# Nanobody mutations against a GNAT family acetyltransferase

The target was a GNAT family acetyltransferase from Paucilactobacillus hokkaidonensis.

Target sequence: MEIRKVNLKTDLSDISLVYAKSWKHAYARIIPAQYLNELVGDKWISILSKSDREMLVLDNEGQSVGVVTFGVARDSEYSSEGELMSIYLLPEYIHKGYGTKLLKKAEIRLVELGYATIYLWVLAANNSGRNFYKQQGFHVAGNQREIEIGGSNLTEIRYIKNL

Starting nanobody, numbered sequentially along the chain: QVQLQESGGGLVQTGGSLRLSCKASGRTSGIEEMAWSRQAPGKQREFVASISLIFDIIYYSGSVKGRFTVSRDNAKETVYLQMNDLKPEDSAVYYCAADDYFSYTDNTKPYQYWGRGTQVTVSS

Computed backbone of the complex, before any changes:
Amino acid sequence: MEIRKVNLKTDLSDISLVYAKSWKHAYARIIPAQYLNELVGDKWISILSKSDREMLVLDNEGQSVGVVTFGVARDSEYSSEGELMSIYLLPEYIHKGYGTKLLKKAEIRLVELGYATIYLWVLAANNSGRNFYKQQGFHVAGNQREIEIGGSNLTEIRYIKNL
Amino acid sequence: QVQLQESGGGLVQTGGSLRLSCKASGRTSGIEEMAWSRQAPGKQREFVASISLIFDIIYYSGSVKGRFTVSRDNAKETVYLQMNDLKPEDSAVYYCAADDYFSYTDNTKPYQYWGRGTQVTVSS
Repeated sequence: MEIRKVNLKTDLSDISLVYAKSWKHAYARIIPAQYLNELVGDKWISILSKSDREMLVLDNEGQSVGVVTFGVARDSEYSSEGELMSIYLLPEYIHKGYGTKLLKKAEIRLVELGYATIYLWVLAANNSGRNFYKQQGFHVAGNQREIEIGGSNLTEIRYIKNL
Repeated sequence: QVQLQESGGGLVQTGGSLRLSCKASGRTSGIEEMAWSRQAPGKQREFVASISLIFDIIYYSGSVKGRFTVSRDNAKETVYLQMNDLKPEDSAVYYCAADDYFSYTDNTKPYQYWGRGTQVTVSS
């Protein structure tokens, strides 16, 4: 098991599959099943190939089984902060400390980029994700936004951490 | 290369409803995101809502959640903003925007394409 920089030429199919499987597992009770069932393994390739984000991958014998995505804030009102956009693992690899290892590597890189503060958005209904981020030293920033996925209205909560 | 035309603005009383339309024309096949923003006199432009055309994920600002709804008609290349329970503070010029790349959640980012806007006025 190794954490390394993404290779955009060889890793994108694996990473897109990590996203799809992680969504189906993590959001099964939050996002409508019809929407989740229609997610195909290559759905994220186009978005992930764009160069406005950094990715570190968890490599198991040449397979990317986890990913952390981060970089310049996508929300311009928080442009002085770094953004942690996602941490996803294949379901077989969760609850083994790999999420913590990926996050710590991303935080080191965000410090190197000059950020003193980082933030993320997490679904309010995602109790597991919210607990993970609290354990990692994030706290609720007070901001919320609304999204609609598969016809369901959901709330995202902004969490913030001083590095 | 892409033109956006808003319609449906007008004068309405508090509590009323309006439906805005944004029709995209030109080279539209690469559009990945469409959005609504608004600007009141003397204020900065404000994000209202956006839709990712790849994932069909819709974002709403907190000030309009529960009152405004985004929908689209892919065959007509049109995005709609249904505005219900309108308040005087919703009075603004409403702009449609679009982008060829990346689904953004940034409420102030410079979208690549912008319409000329449509005026919404909510009277007391």

All structures and binding outcomes here were computed, and none was measured.

## CDR2 and the target strand

The first variant carried I58N in CDR2 and ranked far lower than the starting design. Binder I58 had paired its backbone with target strand residue E148 while resting against that residue. With asparagine, the complex could not be modelled reliably. Isoleucine suits an extended backbone much better than asparagine does, so the mutation may have undermined both the pairing and the packing.

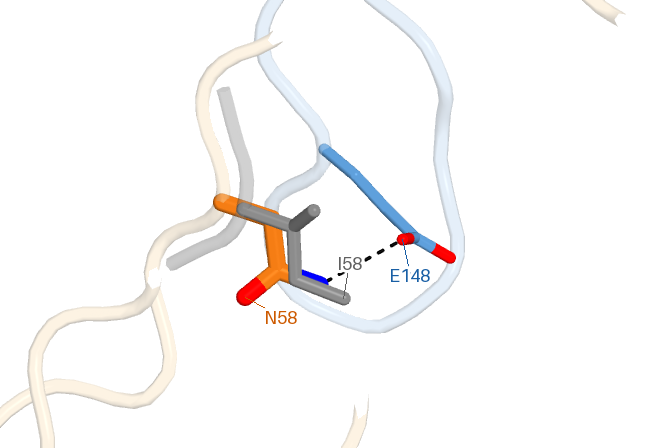
Binder mutation I58N beside target E148, with the old side chain in gray, the new one in orange and the target in blue. Here and below, any dashes link polar atoms that lie close in one sampled model; the text goes by what most predictions agree on, which may be fewer bonds.

Y59E, one position along, was predicted to weaken binding greatly, and the starting design remained the incumbent. The tyrosine had lain against target R145 and I147, whereas the variant had no dependable placement. A glutamate near an arginine can look attractive, but this patch probably needed the broad surface of the ring more than a complementary charge.

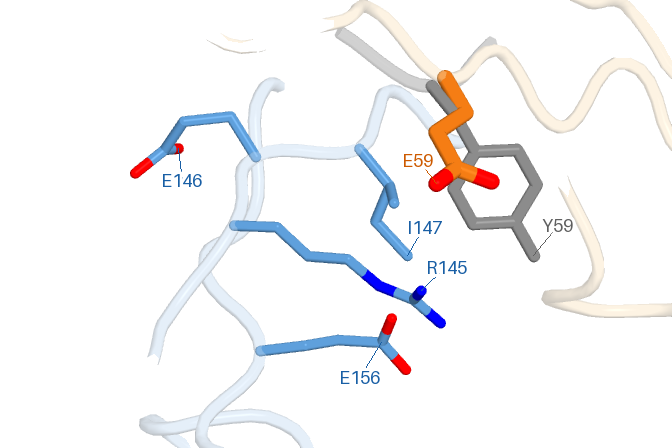
Binder mutation Y59E with target R145, E146, I147 and E156.

Combining I54E and Y59W in CDR2 with T105R in CDR3 gave a much poorer predicted binder. In the incumbent, the backbone of I54 hydrogen-bonded to target K43, Y59 covered target R145 and I147, and T105 grazed target R74 and D75. The variant's binding geometry was too uncertain to interpret, and neither the new charges nor the larger ring could be singled out.

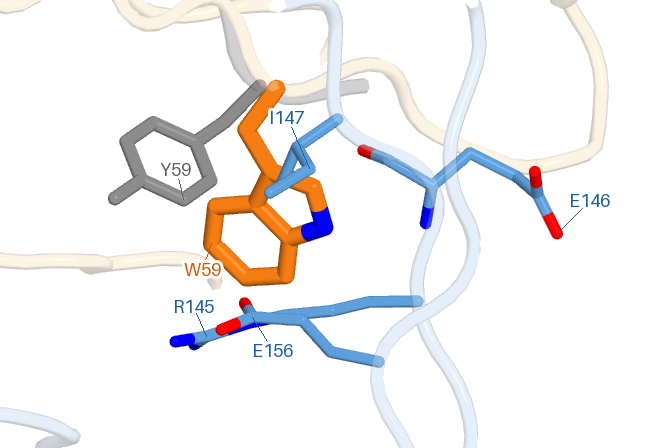
Binder mutation Y59W near target R145, E146, I147 and E156.

## CDR2 and CDR3 around the target's helices and strand

F55L in CDR2 ranked far higher and became the incumbent. Leucine kept the contacts that phenylalanine had made: a backbone hydrogen bond to target Y35 and packing against target helix residues K43, W44 and I47. The unchanged partners did not explain the gain, though a smaller, more adaptable hydrophobic side chain may have fitted among them more easily.

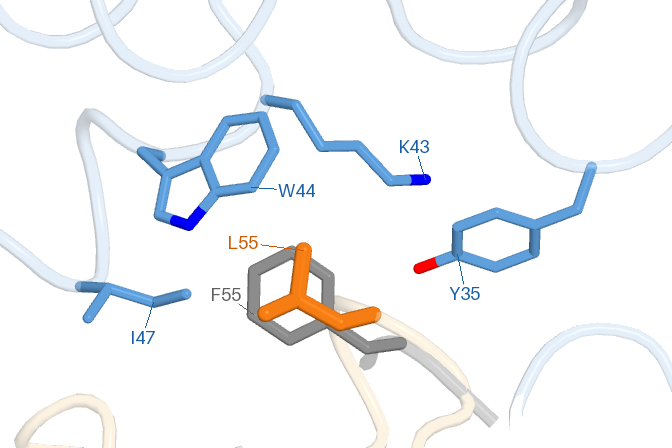
Binder mutation F55L among target Y35, K43, W44 and I47.

On that background, Y59S was combined with Y101A and Y104R in CDR3. The predicted effect was negative, and the set was dropped. Binder Y59 had packed against target I147, while serine only brushed target E146 and I147. Binder positions 101 and 104 lost their light contacts with target K50 and R74, respectively. The nanobody also shifted, and its E32 came away from target K50. Removing so much aromatic surface plausibly loosened the fit.

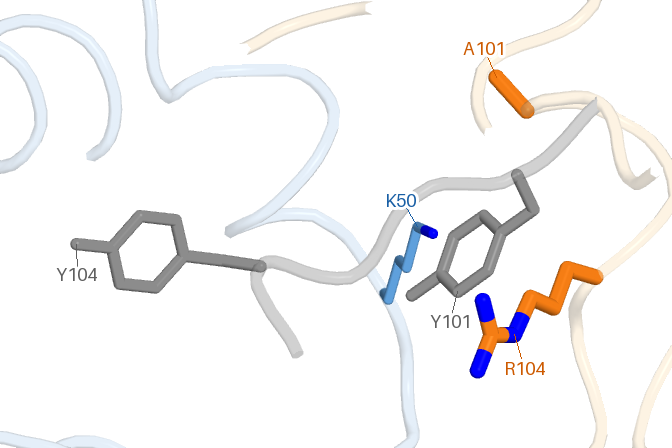
Binder mutations Y104R and Y101A with target K50, the old binder superimposed on the new pose.

Back in CDR2, I58K ranked lower than the incumbent. Lysine preserved the backbone pairing and packing with target E148 and added a salt bridge to it. Binder E32 and S103 also gained packing against target I47 and R74, respectively. However, binder framework residue Y60 lost its backbone pairing with target E146 and its hydrogen bond to target E148. The new charge pair apparently did not make up for disturbing the neighboring stretch of strand.

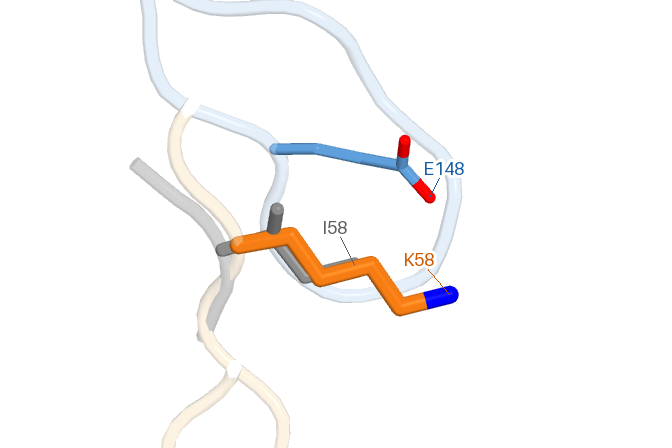
Binder mutation I58K next to target E148.

P110K in CDR3 left the ranking essentially unchanged and was not kept. Neither proline nor lysine made lasting contact with the target, which probably explained why such different side chains were tolerated. Binder E32 lost its packing against target K50 at no evident cost.

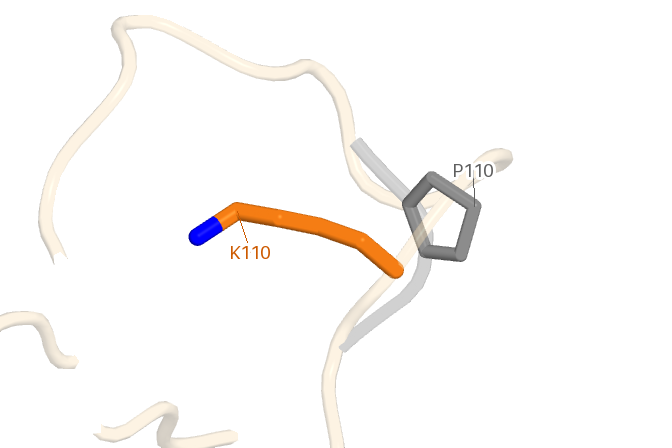
Binder mutation P110K, with no target residue near enough to draw.

A variant with L55Y, Y101W and D106G was predicted to weaken binding sharply. The incumbent's L55 sat against target K43, W44 and I47, while its Y101 and D106 only skimmed target K50 and R74, respectively. No trustworthy arrangement emerged for the variant. Crowding by tyrosine at position 55 would fit the earlier preference for leucine over phenylalanine, but the bulky tryptophan or flexible glycine in CDR3 could also have contributed.

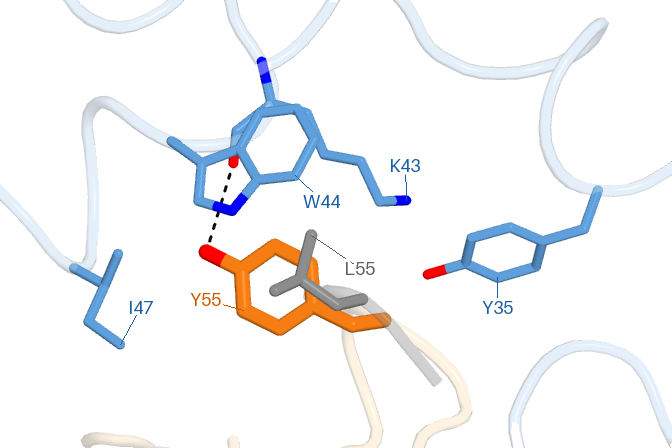
Binder mutation L55Y among target Y35, K43, W44 and I47.

## CDR3 and the target loops

Y101R alone ranked about level with the incumbent, which still carried only F55L. Tyrosine had made glancing contact with target K50, and arginine reached both K50 and the target loop residue D52 without engaging either firmly. Binder Y60 lost its backbone pairing with target E146, so that loss did not always lower the ranking.

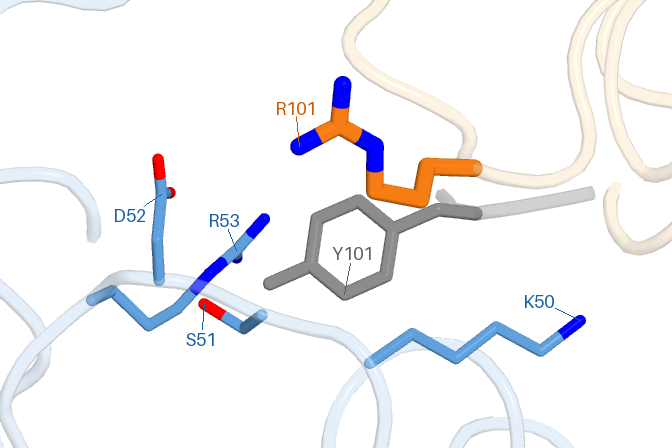
Binder mutation Y101R near target K50, S51, D52 and R53.

When Y101R came with Y104A and D106Q, the predicted effect was positive, and all three were carried forward. Binder R101 now lay against target K50 and formed a salt bridge with target D52. Binder positions 104 and 106 exchanged marginal contacts with target R74 for contacts with target R145, the alanine through a backbone hydrogen bond and the glutamine through packing. Removing a ring and a negative charge may have let CDR3 settle where the arginine became useful, although the individual contributions were not separated.

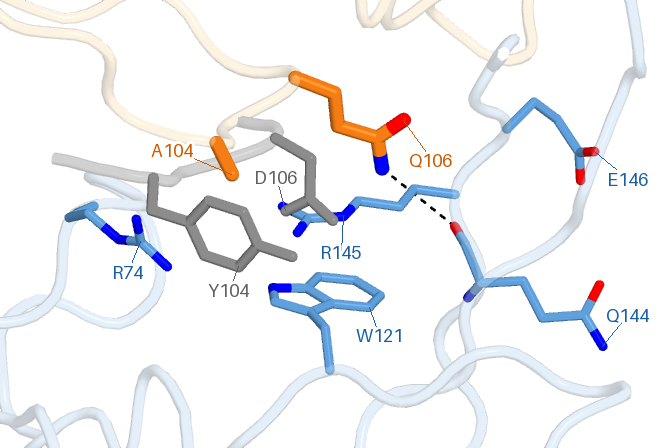
Binder mutations D106Q and Y104A near target R74, Q144, R145 and E146, the old binder superimposed on the new pose.

Adding A104G, N107D and T108V had a neutral predicted effect, so the incumbent stayed. Binder G104 lost the backbone hydrogen bond to target R145, and binder V108 lost the one that threonine had made to target S76. Binder position 107 traded its hydrogen bond and packing with target E77 for hydrogen bonds to the backbone and side chain of S76. Elsewhere, the backbone of binder G30 bonded to target K50, and binder T105 settled against target R74. Gains and losses seemed to cancel.

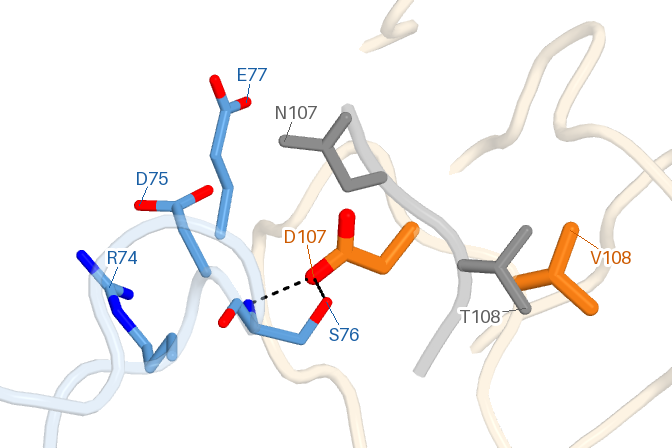
Binder mutations N107D and T108V beside target R74, D75, S76 and E77.

S103D by itself made little difference to the ranking and was set aside. Serine had scarcely reached target R74, whereas aspartate packed against it and made a backbone hydrogen bond to it. Binder G30 gained a backbone hydrogen bond to target K50, and binder F102 met target I47. These extra contacts did not translate into a predicted advantage.

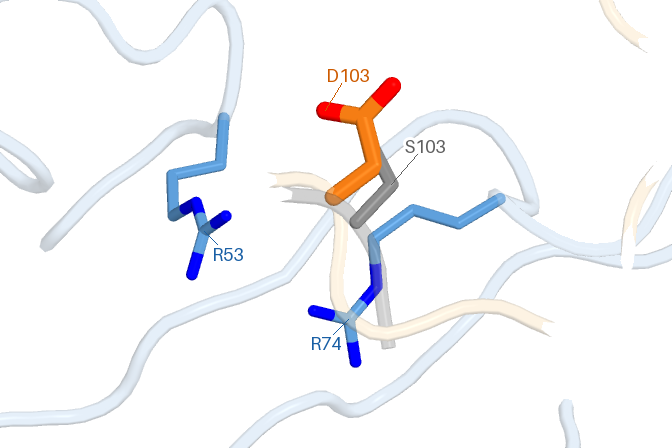
Binder mutation S103D with target R53 and R74.

Together, S103D, N107D and P110K were predicted to strengthen binding, and this variant became the incumbent. Binder D103 again engaged target R74 and now also formed a salt bridge with target R53. Binder position 107 left target E77 to hydrogen-bond with target S76, while binder K110 made no stable contact. Binder G30 gained its bond to target K50, and binder Q106 lost its packing against target R145. The aspartates plausibly suited these arginine-bearing, polar loops. Each mutation had already appeared in a neutral variant, so the benefit seemed to depend on the combination.

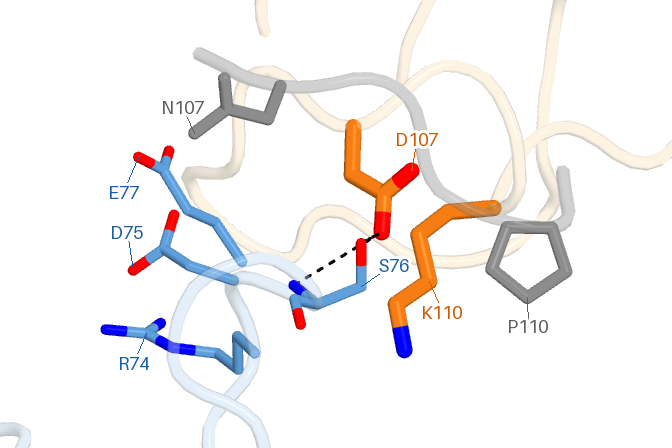
Binder mutations N107D and P110K with target R74, D75, S76 and E77.

## The strand and loop contacts together

Y59Q, the reversion R101Y and K110H made a far poorer predicted binder than the incumbent. Glutamine kept contact with target I147 but lost target R145, and tyrosine at 101 kept target K50 but lost the salt bridge to target D52. Binder position 110 still made no lasting contact. Binder Y60 also lost its hydrogen bonds to target E146 and E148, and binder E32 its packing against target S46. Simultaneous damage at the strand and the loop probably accounted for the size of the drop.

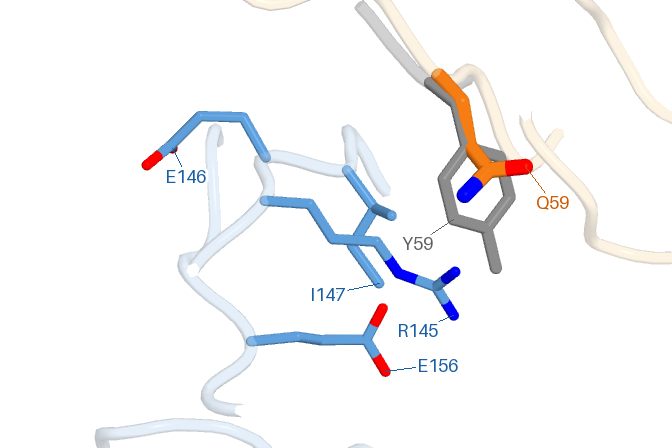
Binder mutation Y59Q beside target R145, E146, I147 and E156.

D107Y in CDR3 ranked lower and was not retained. Aspartate had hydrogen-bonded to the backbone and side chain of target S76, while tyrosine found no consistent partner. Binder Y60 also lost its backbone pairing with target E146. A short hydrogen-bond acceptor likely suited this loop better than a large ring.

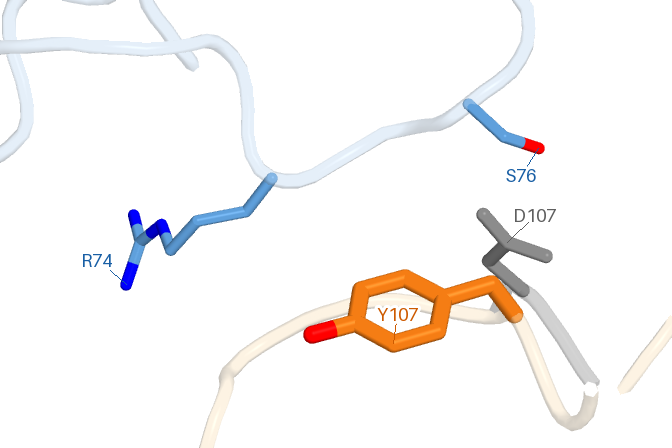
Binder mutation D107Y near target R74 and S76.

## The interface as a whole

The best design carried F55L, Y101R, S103D, Y104A, D106Q, N107D and P110K. It ranked far higher than the start, and its interface was predicted with confidence.

Final sequence: QVQLQESGGGLVQTGGSLRLSCKASGRTSGIEEMAWSRQAPGKQREFVASISLILDIIYYSGSVKGRFTVSRDNAKETVYLQMNDLKPEDSAVYYCAADDRFDATQDTKKYQYWGRGTQVTVSS

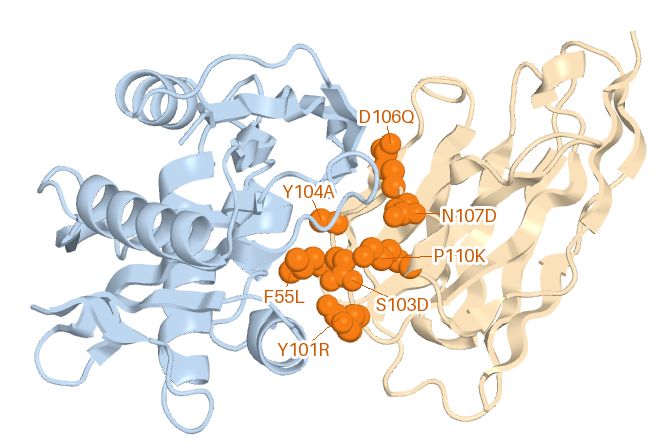
The whole final complex, with the target in pale blue, the binder in pale orange and side chains that differ from the start as orange spheres.

The predictions favored a largely hydrophobic CDR2 spanning the target's helices and strand. Leucine at binder position 55, against target K43, W44 and I47, gave the only large gain from a single mutation. Along the strand, they favored isoleucine at 58 and tyrosine at 59, with the backbones of binder I58 and Y60 paired to target E148 and E146. Binder I57 against target W23 and I149, and the salt bridges from binder E32 to target K50 and binder K65 to target E146, also featured, although those positions were never varied.

In CDR3, the predictions favored a matched set of side chains: arginine at 101 for target D52, aspartate at 103 for target R53 and R74, a small residue at 104 with its backbone near target R145, and aspartate at 107 for target S76. These gains appeared only in combinations, and position 110 had no direct role at the interface.

The predictions argued against the polar or charged replacements tried at 58 and 59, even beside an opposite charge, and against aromatic rings at 55 and 107. They favored adding charge pairs in CDR3 while leaving the strand pairing and its hydrophobic packing intact.